# Reshaping a minibinder against an *Arcobacter* aldolase

Our target was the putative 4-hydroxy-4-methyl-2-oxoglutarate aldolase from *Arcobacter arenosus*.

Target sequence: MDYEKYAEFSPCDYAGPLKRESFMDAGIKELWPRIPRISGPAFTVEMVGGENLSLHRAIYEAPEGSIIVAQSNTMDYAVIGGNVALIAKKRGIRGFIIDGLVRDIGEIRENKVPIFARGVIPMPGGKKNAVPVNIPIIAGGISVNPGDIIVADEEGVVVIPKDNAEEIYYQTKTNVEKEKATSFEQWAANHKEKIDSFYS

Starting binder: VDLAALSKDEIREYIKYVIRRLERYARRGGYDIRRYYRRREDYFEYRLKIYERYPGEFYREYAADRISYQLDRLEYRARRLAREQ

In silico complex, binder last:
């Protein structure tokens, strides 16, 4: 499967064929400005609250080209820092979607590691309990399964179910092409007519 | 309910019970919420797999806790959707 083609369209464009449950909540944001859009298959992890072990394991298990998606189950500890993020980038990981907190954001930004999260905190989590990696998780308020297609940029994060991914791609492509074929003037006229109909 | 005190099969039946209750509740409100939680079944089933497969009290408690938490979140959301009807 060509995972890079999904970055042809923004997360906003995917709102045509996809519903709310495919989009992470607004709390998951790019952590440094103007991260280029990324797309790739999800490698999913859930952590025991207060620990970072499964994420640190994932950087060594995830195939090249993966986007690591993490459910941290804490807002008190960072689950990834500068060195771990850099190792992951050198191993071909395209970026991170973290339902949780990170540390060393200056180093992560300088090394241009794509990372989307809820924020930063200096205090790192611990390592105690090993749990399986690449398992179904819930992140950003929605289900994320192993191999789902992630598309992320400054607009937010969309999770395209792997079983429908080709269909969603072509539906999105068709919608975007139709929109480009409509002049702004015609679009505006149609929009005003539609809006006026609600106030008739 | 304390799911860590139940067998795997009892937990599976409890999950089915909660989901059926939420579906009936949603239908009375005139909406179908199956697309909202269809994929959460994968989450639950995998935690039941952990519950069965890994030895020790920690993994049983971890899996039960994660299932219980997410069932509570589903119920909370379903009740909010019903109120908005």
């Amino acid at each position: 499967m060509d995972y890079e083609k999904y970055a042809e369209f923004s997360p906003c464009d995917y709102a045509g064929p996809l519903k709310r449950e495919s989009f992470m909540d607004a709390g998951i944001k790019e952590l440094w400005p103007r991260i280029p859009r990324i797309s790739g298959p999800a490698f999913t992890v859930e952590m025991v609250g207060g620990e970072n072990l499964s994420l640190h394991r994932a950087i060594y298990e995830a195939p090249e080209g993966s986007i690591i998606v993490a459910q941290s189950n804490t807002m008190d500890y960072a689950v990834i820092g500068g060195n771990v993020a850099l190792i992951a980038k050198k191993r071909g990981i395209r970026g991170f979607i973290i339902d949780g907190l990170v540390r060393d954001i200056g180093e992560i930004r300088e090394n241009k590691v794509p990372i989307f999260a809820r924020g930063v905190i200096p205090m790192p989590g611990g390592k105690k309990n090993a749990v399986p990696v690449n398992i179904p998780i819930i992140a950003g308020g929605i289900s994320v399964n192993p191999g789902d297609i992630i598309v992320a940029d400054e607009e937010g994060v969309v999770v395209i179910p792997k079983d429908n991914a080709e269909e969603i791609y072509y539906q999105t492509k068709t919608n975007v092409e139709k929109e480009k074929a409509t002049s702004f003037e015609q679009w505006a006229a149609n929009h005003k007519e539609k809006i006026d109909s609600f106030y008739s | 309910v304390d799911l860590a005190a139940l067998s795997k099969d009892e937990i599976r039946e409890y999950i089915k019970y909660v989901i059926r209750r939420l579906e009936r509740y949603a239908r009375r409100g005139g909406y179908d919420i199956r697309r909202y939680y269809r994929r959460r079944e994968d989450y639950f089933e995998y935690r039941l797999k952990i519950y069965e497969r890994y030895p020790g009290e920690f993994y049983r408690e971890y899996a039960a806790d994660r299932i219980s938490y997410q069932l509570d979140r589903l119920e909370y959301r379903a009740r909010r959707l019903a109120r908005e009807q």

Every structure described here, and every gain, loss or tie, is a computational estimate rather than a measurement.

## Helices 2 and 3 against the target's strands

The R39L, Y43L, F58V variant of the binder lost a great deal of predicted affinity. Originally, R39 formed a salt bridge with the target's D148, Y43 hydrogen-bonded to its E46 and lay against I137 and I138, and F58 rested on its V48 and N129. The candidate could not be placed reliably, so we could not apportion the blame.

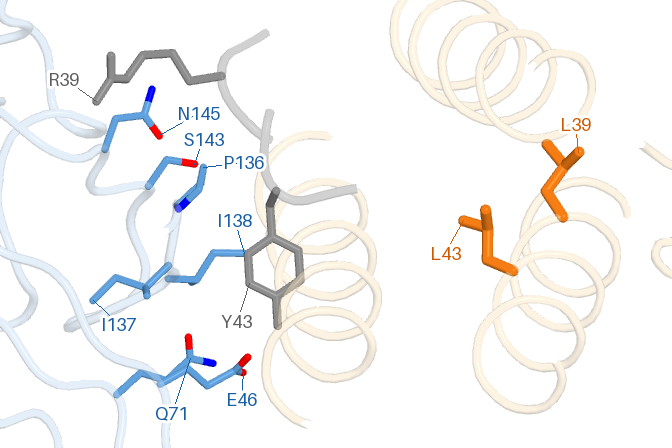
Y43L and R39L laid onto the earlier pose near target E46, I138 and S143, with old side chains gray, new ones orange and target residues blue. In every panel, a dashed line is a polar contact in that particular model; the text follows the consensus of the predictions, so the two can differ.

Let's talk about R35K with R66D. The pair badly hurt predicted binding. R35 had paired with the target's E21, while R66 touched its E46 and hydrogen-bonded to its N73. No dependable pose emerged, though an aspartate beside the acidic E46 might well be repelled.

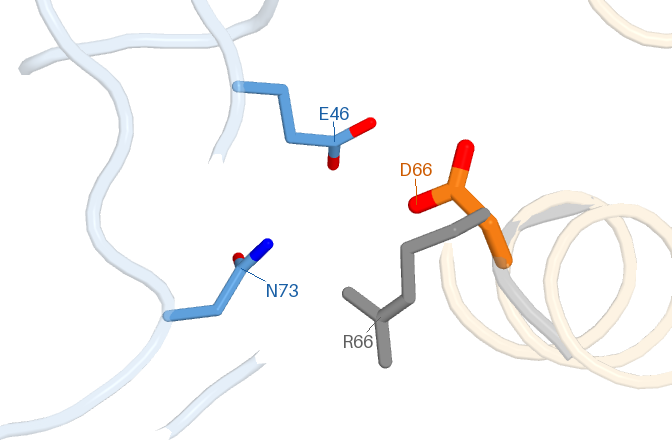
R66D laid onto the earlier pose, with target E46 and N73.

There was reason to expect that R40M with Y43A made binding much weaker. R40 had lain against the target's I138 and hydrogen-bonded to the G141 backbone. Methionine cannot donate that bond, and alanine lacks Y43's ring and hydroxyl, but the pose was too uncertain to show what mattered.

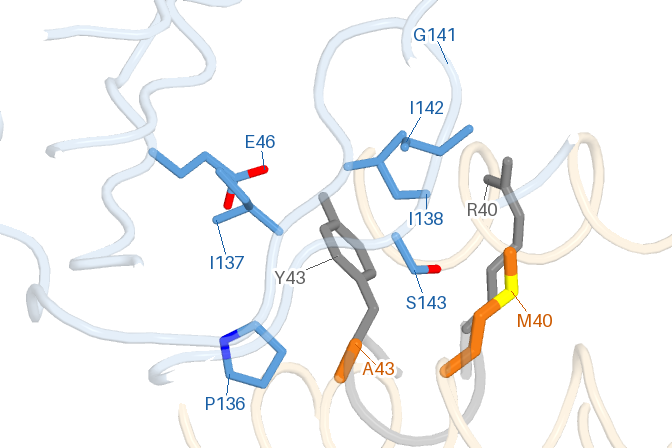
Y43A and R40M, with target E46, P136 to I138 and G141 to S143.

F58H with R66M likely disfavored complex formation, and strongly. Histidine offered the target's V48 a smaller, more polar ring, and methionine could not replace arginine's hydrogen bond to the target's N73. Those were chemical guesses, since the binder found no convincing position.

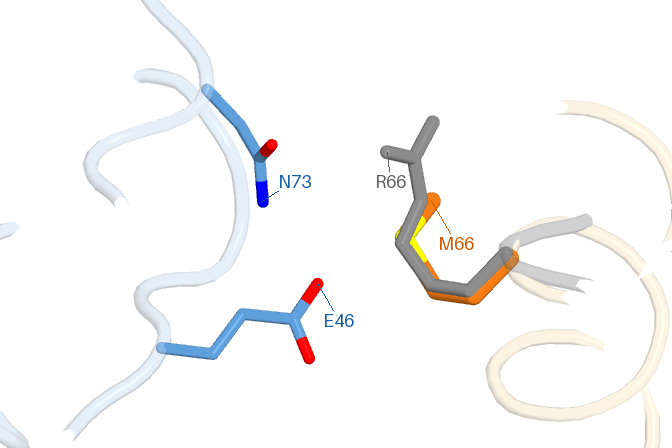
R66M, with target E46 and N73.

Our predictions placed R39F, R40N and Q70Y below the running best, still the starting design. The binder shifted, leaving F39 without a lasting contact while its R38 took over the salt bridge to the target's D148. N40 moved to the target's P136 and N145, Y70 stayed on I138, and Y43 lost its hydrogen bond to target E46. With so much moving, no single cause stood out.

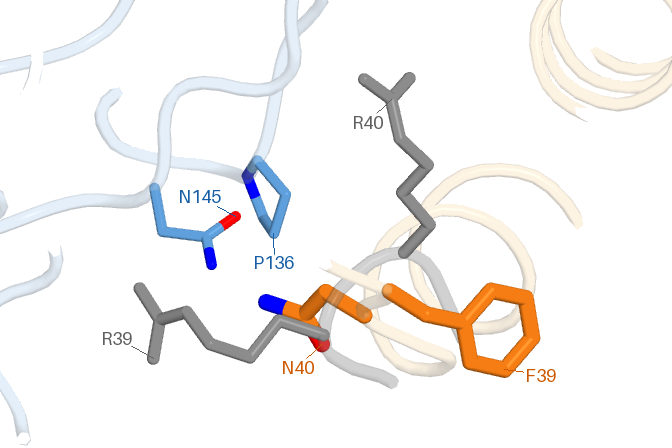
R40N and R39F near target P136 and N145, with the old binder laid onto the new pose.

Next came R40Y, Q70A and R77Q, a predicted improvement on the running best. Y40 gave up the bond to the target's G141 but lay across I138 and S143, a plausible seat for a broad ring. A70 only grazed I138, and Q77, where arginine had made no stable contact, brushed target E21 and G141.

Elsewhere, the binder's Y36 gained a hydrogen bond to E21, and R39 one to the S143 backbone. R35 stopped packing against E21, and D42 and Y43 lost their bonds to target N145 and E46. No change could take sole credit, and all three were carried forward.

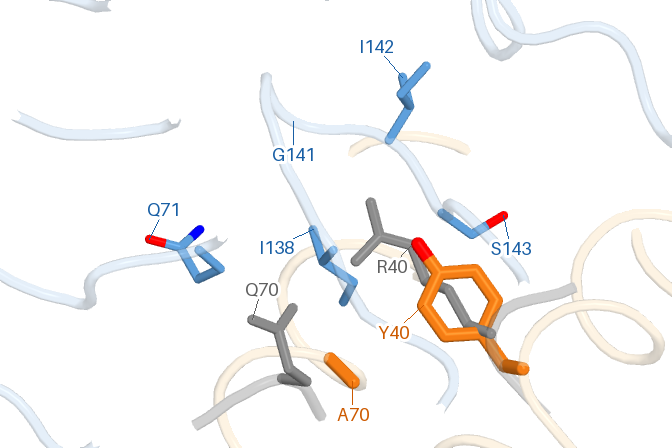
R40Y and Q70A, with target Q71, I138 and G141 to S143.

## Around the target's V48 and N129

The F58N variant lost predicted affinity. Phenylalanine had covered the target's V48 and N129, whereas asparagine held on to neither. The binder's Y59 also lost its hydrogen bond to the target's A130 backbone, and Y62 its contact with V131. The nonpolar ring apparently helped seat its neighbors.

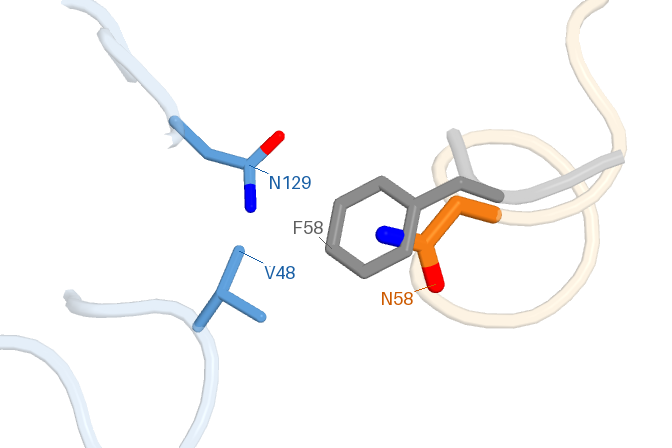
F58N, with target V48 and N129.

Let's turn to Y59F. It hurt binding in the model. The ring still lay against the target's N129, but the hydrogen bond to the A130 backbone disappeared. Only a hydroxyl had been removed, which suggested that this bond was worth keeping.

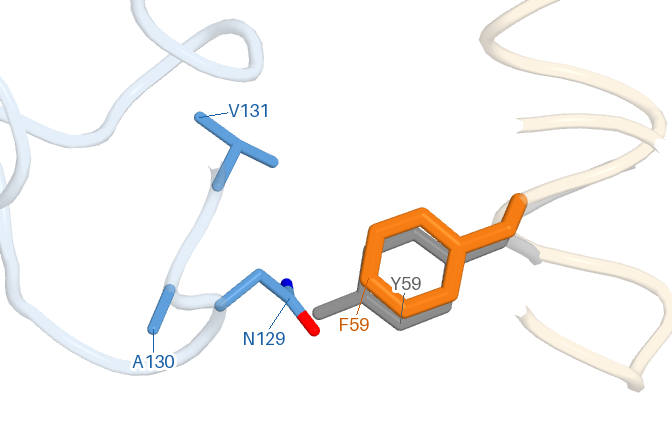
Y59F, with target N129, A130 and V131.

We had reason to expect much weaker binding from R47A, Y62F and R66L. R47 had formed a salt bridge with the target's E46 and a hydrogen bond to the P136 backbone, and alanine did neither. F62 kept its packing and added target M47, but lost the hydrogen bond to E46. L66 still touched E46 but let go of target N73. Together, the changes probably left an enclosed carboxylate short of polar partners.

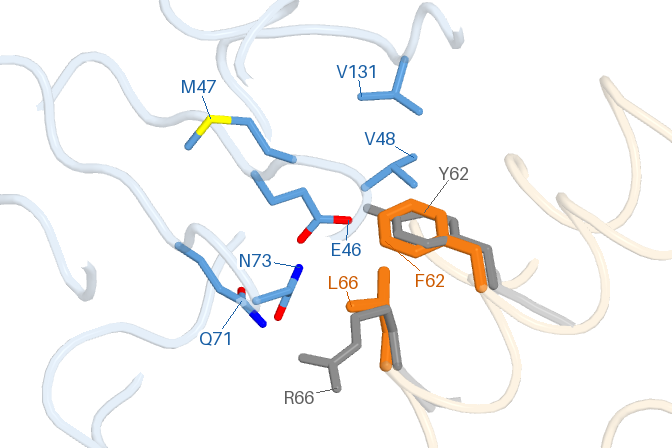
Y62F and R66L, with target E46, M47, V48, Q71, N73 and V131.

## The target's D148 and E21

R39L on its own likely disfavored complex formation by a wide margin. Arginine had hydrogen-bonded to the target's S143 and formed the salt bridge with D148. Leucine touched target E21 and bonded to S143 only through its own backbone. This polar site evidently suited a long, positively charged donor.

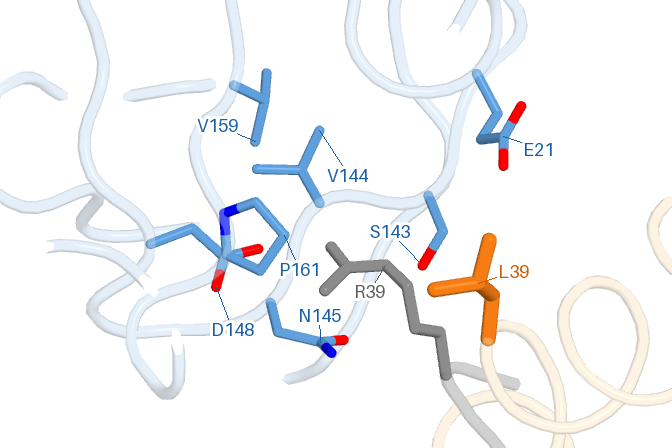
R39L, with target E21, S143 to N145, D148, V159 and P161.

The calculations put Y36F about level with the running best, and we kept the tyrosine. Phenylalanine still rested on the target's E21 but could not hydrogen-bond to it. Unlike the hydroxyl of Y59, this one seemed dispensable, perhaps because water could take its place.

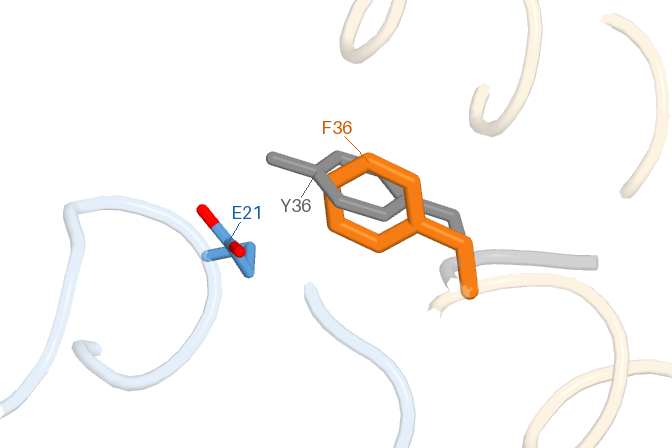
Y36F, with target E21.

## The target's P132 to P136 loop and the V48 patch

Then came the binder's Y46W, a predicted step up from the running best. Tyrosine had lain on the target's I135 and P136, and tryptophan kept both while reaching P132. Prolines pack well against aromatic faces, so the larger ring probably covered this nonpolar loop more fully. W46 was carried forward.

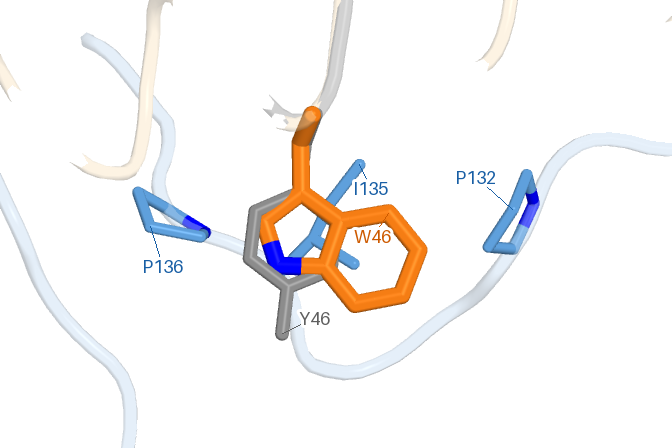
Y46W, with target P132, I135 and P136.

The R47L, F58Y variant suffered a large loss of predicted affinity. Leucine could not reproduce R47's bonds to the target's E46 and P136 backbone, and tyrosine added a hydroxyl to the ring beside target V48. Lacking a trustworthy pose, we could not separate the two effects.

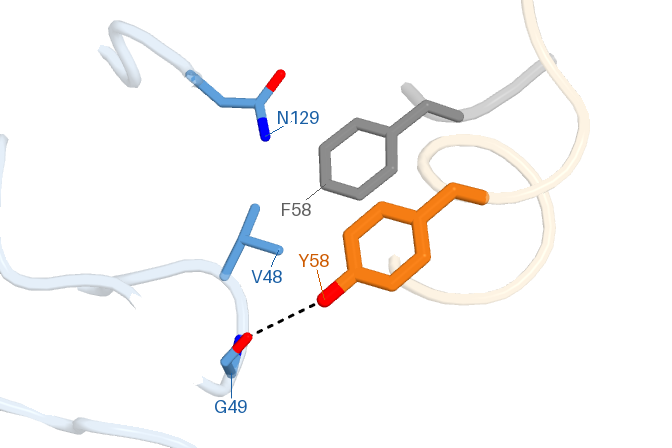
F58Y, with target V48, G49 and N129.

Now consider W46V with A70L. The pair hurt predicted binding. Valine retained the target's I135 but lost both prolines. L70 sat more fully on target I138 than alanine had, while the binder's R39 lost its hydrogen bonds to S143. The result fitted a preference for a broad ring at binder position 46, though L70 may have contributed.

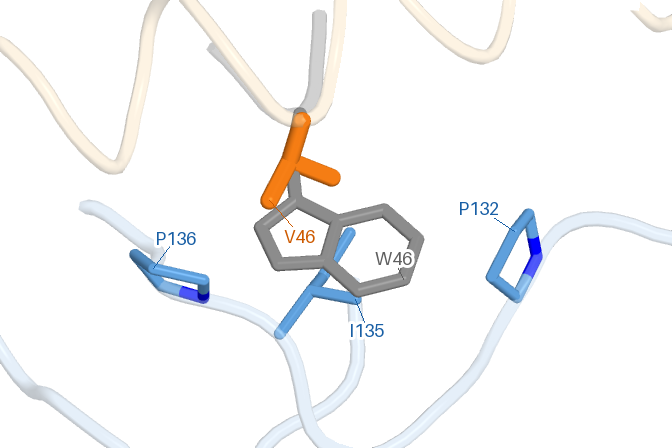
W46V, with target P132, I135 and P136.

## The target's helical edge and central surface

There was reason to expect that K8E with L81R made binding stronger. Leucine had only skimmed the target's E21, whereas R81 formed a salt bridge with it and lay against K19. The backbone of the binder's R39 also gained a hydrogen bond to target N145. Position 8, on helix 1, had no stable target contact before or after. That made R81 the likelier cause, although it was never tested alone. Both changes were carried forward.

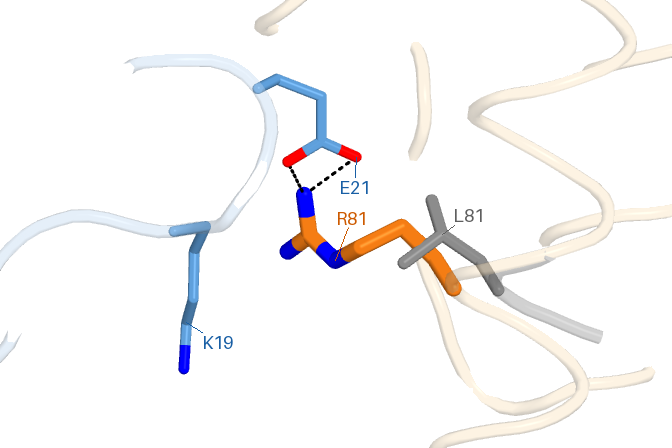
L81R, with target K19 and E21.

Y40L, D42Y and Y43F together likely disfavored complex formation. L40 kept the target's I138 but lost S143, while Y42 and F43 preserved their predecessors' packing along the target's P136 to I138. The binder's R35 paired with E21, but R39 lost hydrogen bonds to S143 and N145, and the binder's R73 left I138. The cost may have come partly from unsettling these neighbors.

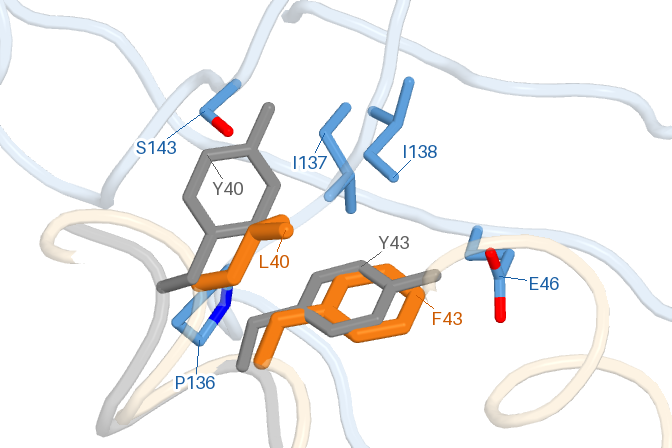
Y43F and Y40L, with target E46, P136 to I138 and S143.

The predictions placed W46Y, F58H and Y62N far below the running best. All three shrank an aromatic side chain: W46 had covered the target's proline loop, F58 its V48 and N129, and Y62 its E46, V48 and V131. No reliable pose remained. Tyrosine at binder position 46 had supported a pose before, so the other two changes were the stronger suspects.

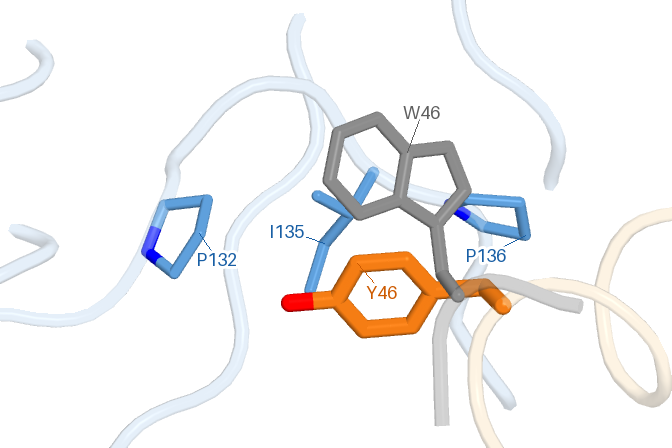
W46Y, with target P132, I135 and P136.

## The interface as a whole

The best design overall carried K8E, R40Y, Y46W, Q70A, R77Q and L81R. It was predicted to bind far better than the start, with a confidently modelled interface.

Final binder: VDLAALSEDEIREYIKYVIRRLERYARRGGYDIRRYYRRYEDYFEWRLKIYERYPGEFYREYAADRISYALDRLEYQARRRAREQ

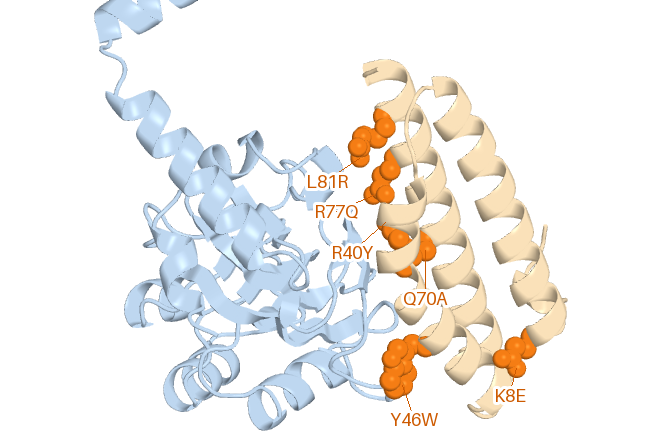
The final complex, with the target pale blue, the binder pale orange and side chains that differ from the start as orange spheres.

So what did this target want? The predictions favored broad aromatic side chains over its nonpolar patches: binder W46 on P132, I135 and P136, and F58 on V48. Y40 and Y43 covered the region around target I138, although neither was tested alone.

They also favored polar partners in particular places. The clearest were binder R39, facing D148 and S143, and the Y59 hydroxyl, facing the A130 backbone. Combined changes supported keeping binder R47, Y62 and R66 around the target's E46, and R81 opposite its E21. The hydroxyl of binder Y36 appeared optional.

The predictions argued against shrinking the rings at binder positions 46 and 58, removing the Y59 hydroxyl, or trading the charged and hydrogen-bonding groups near the target's D148 and E46 for nonpolar ones.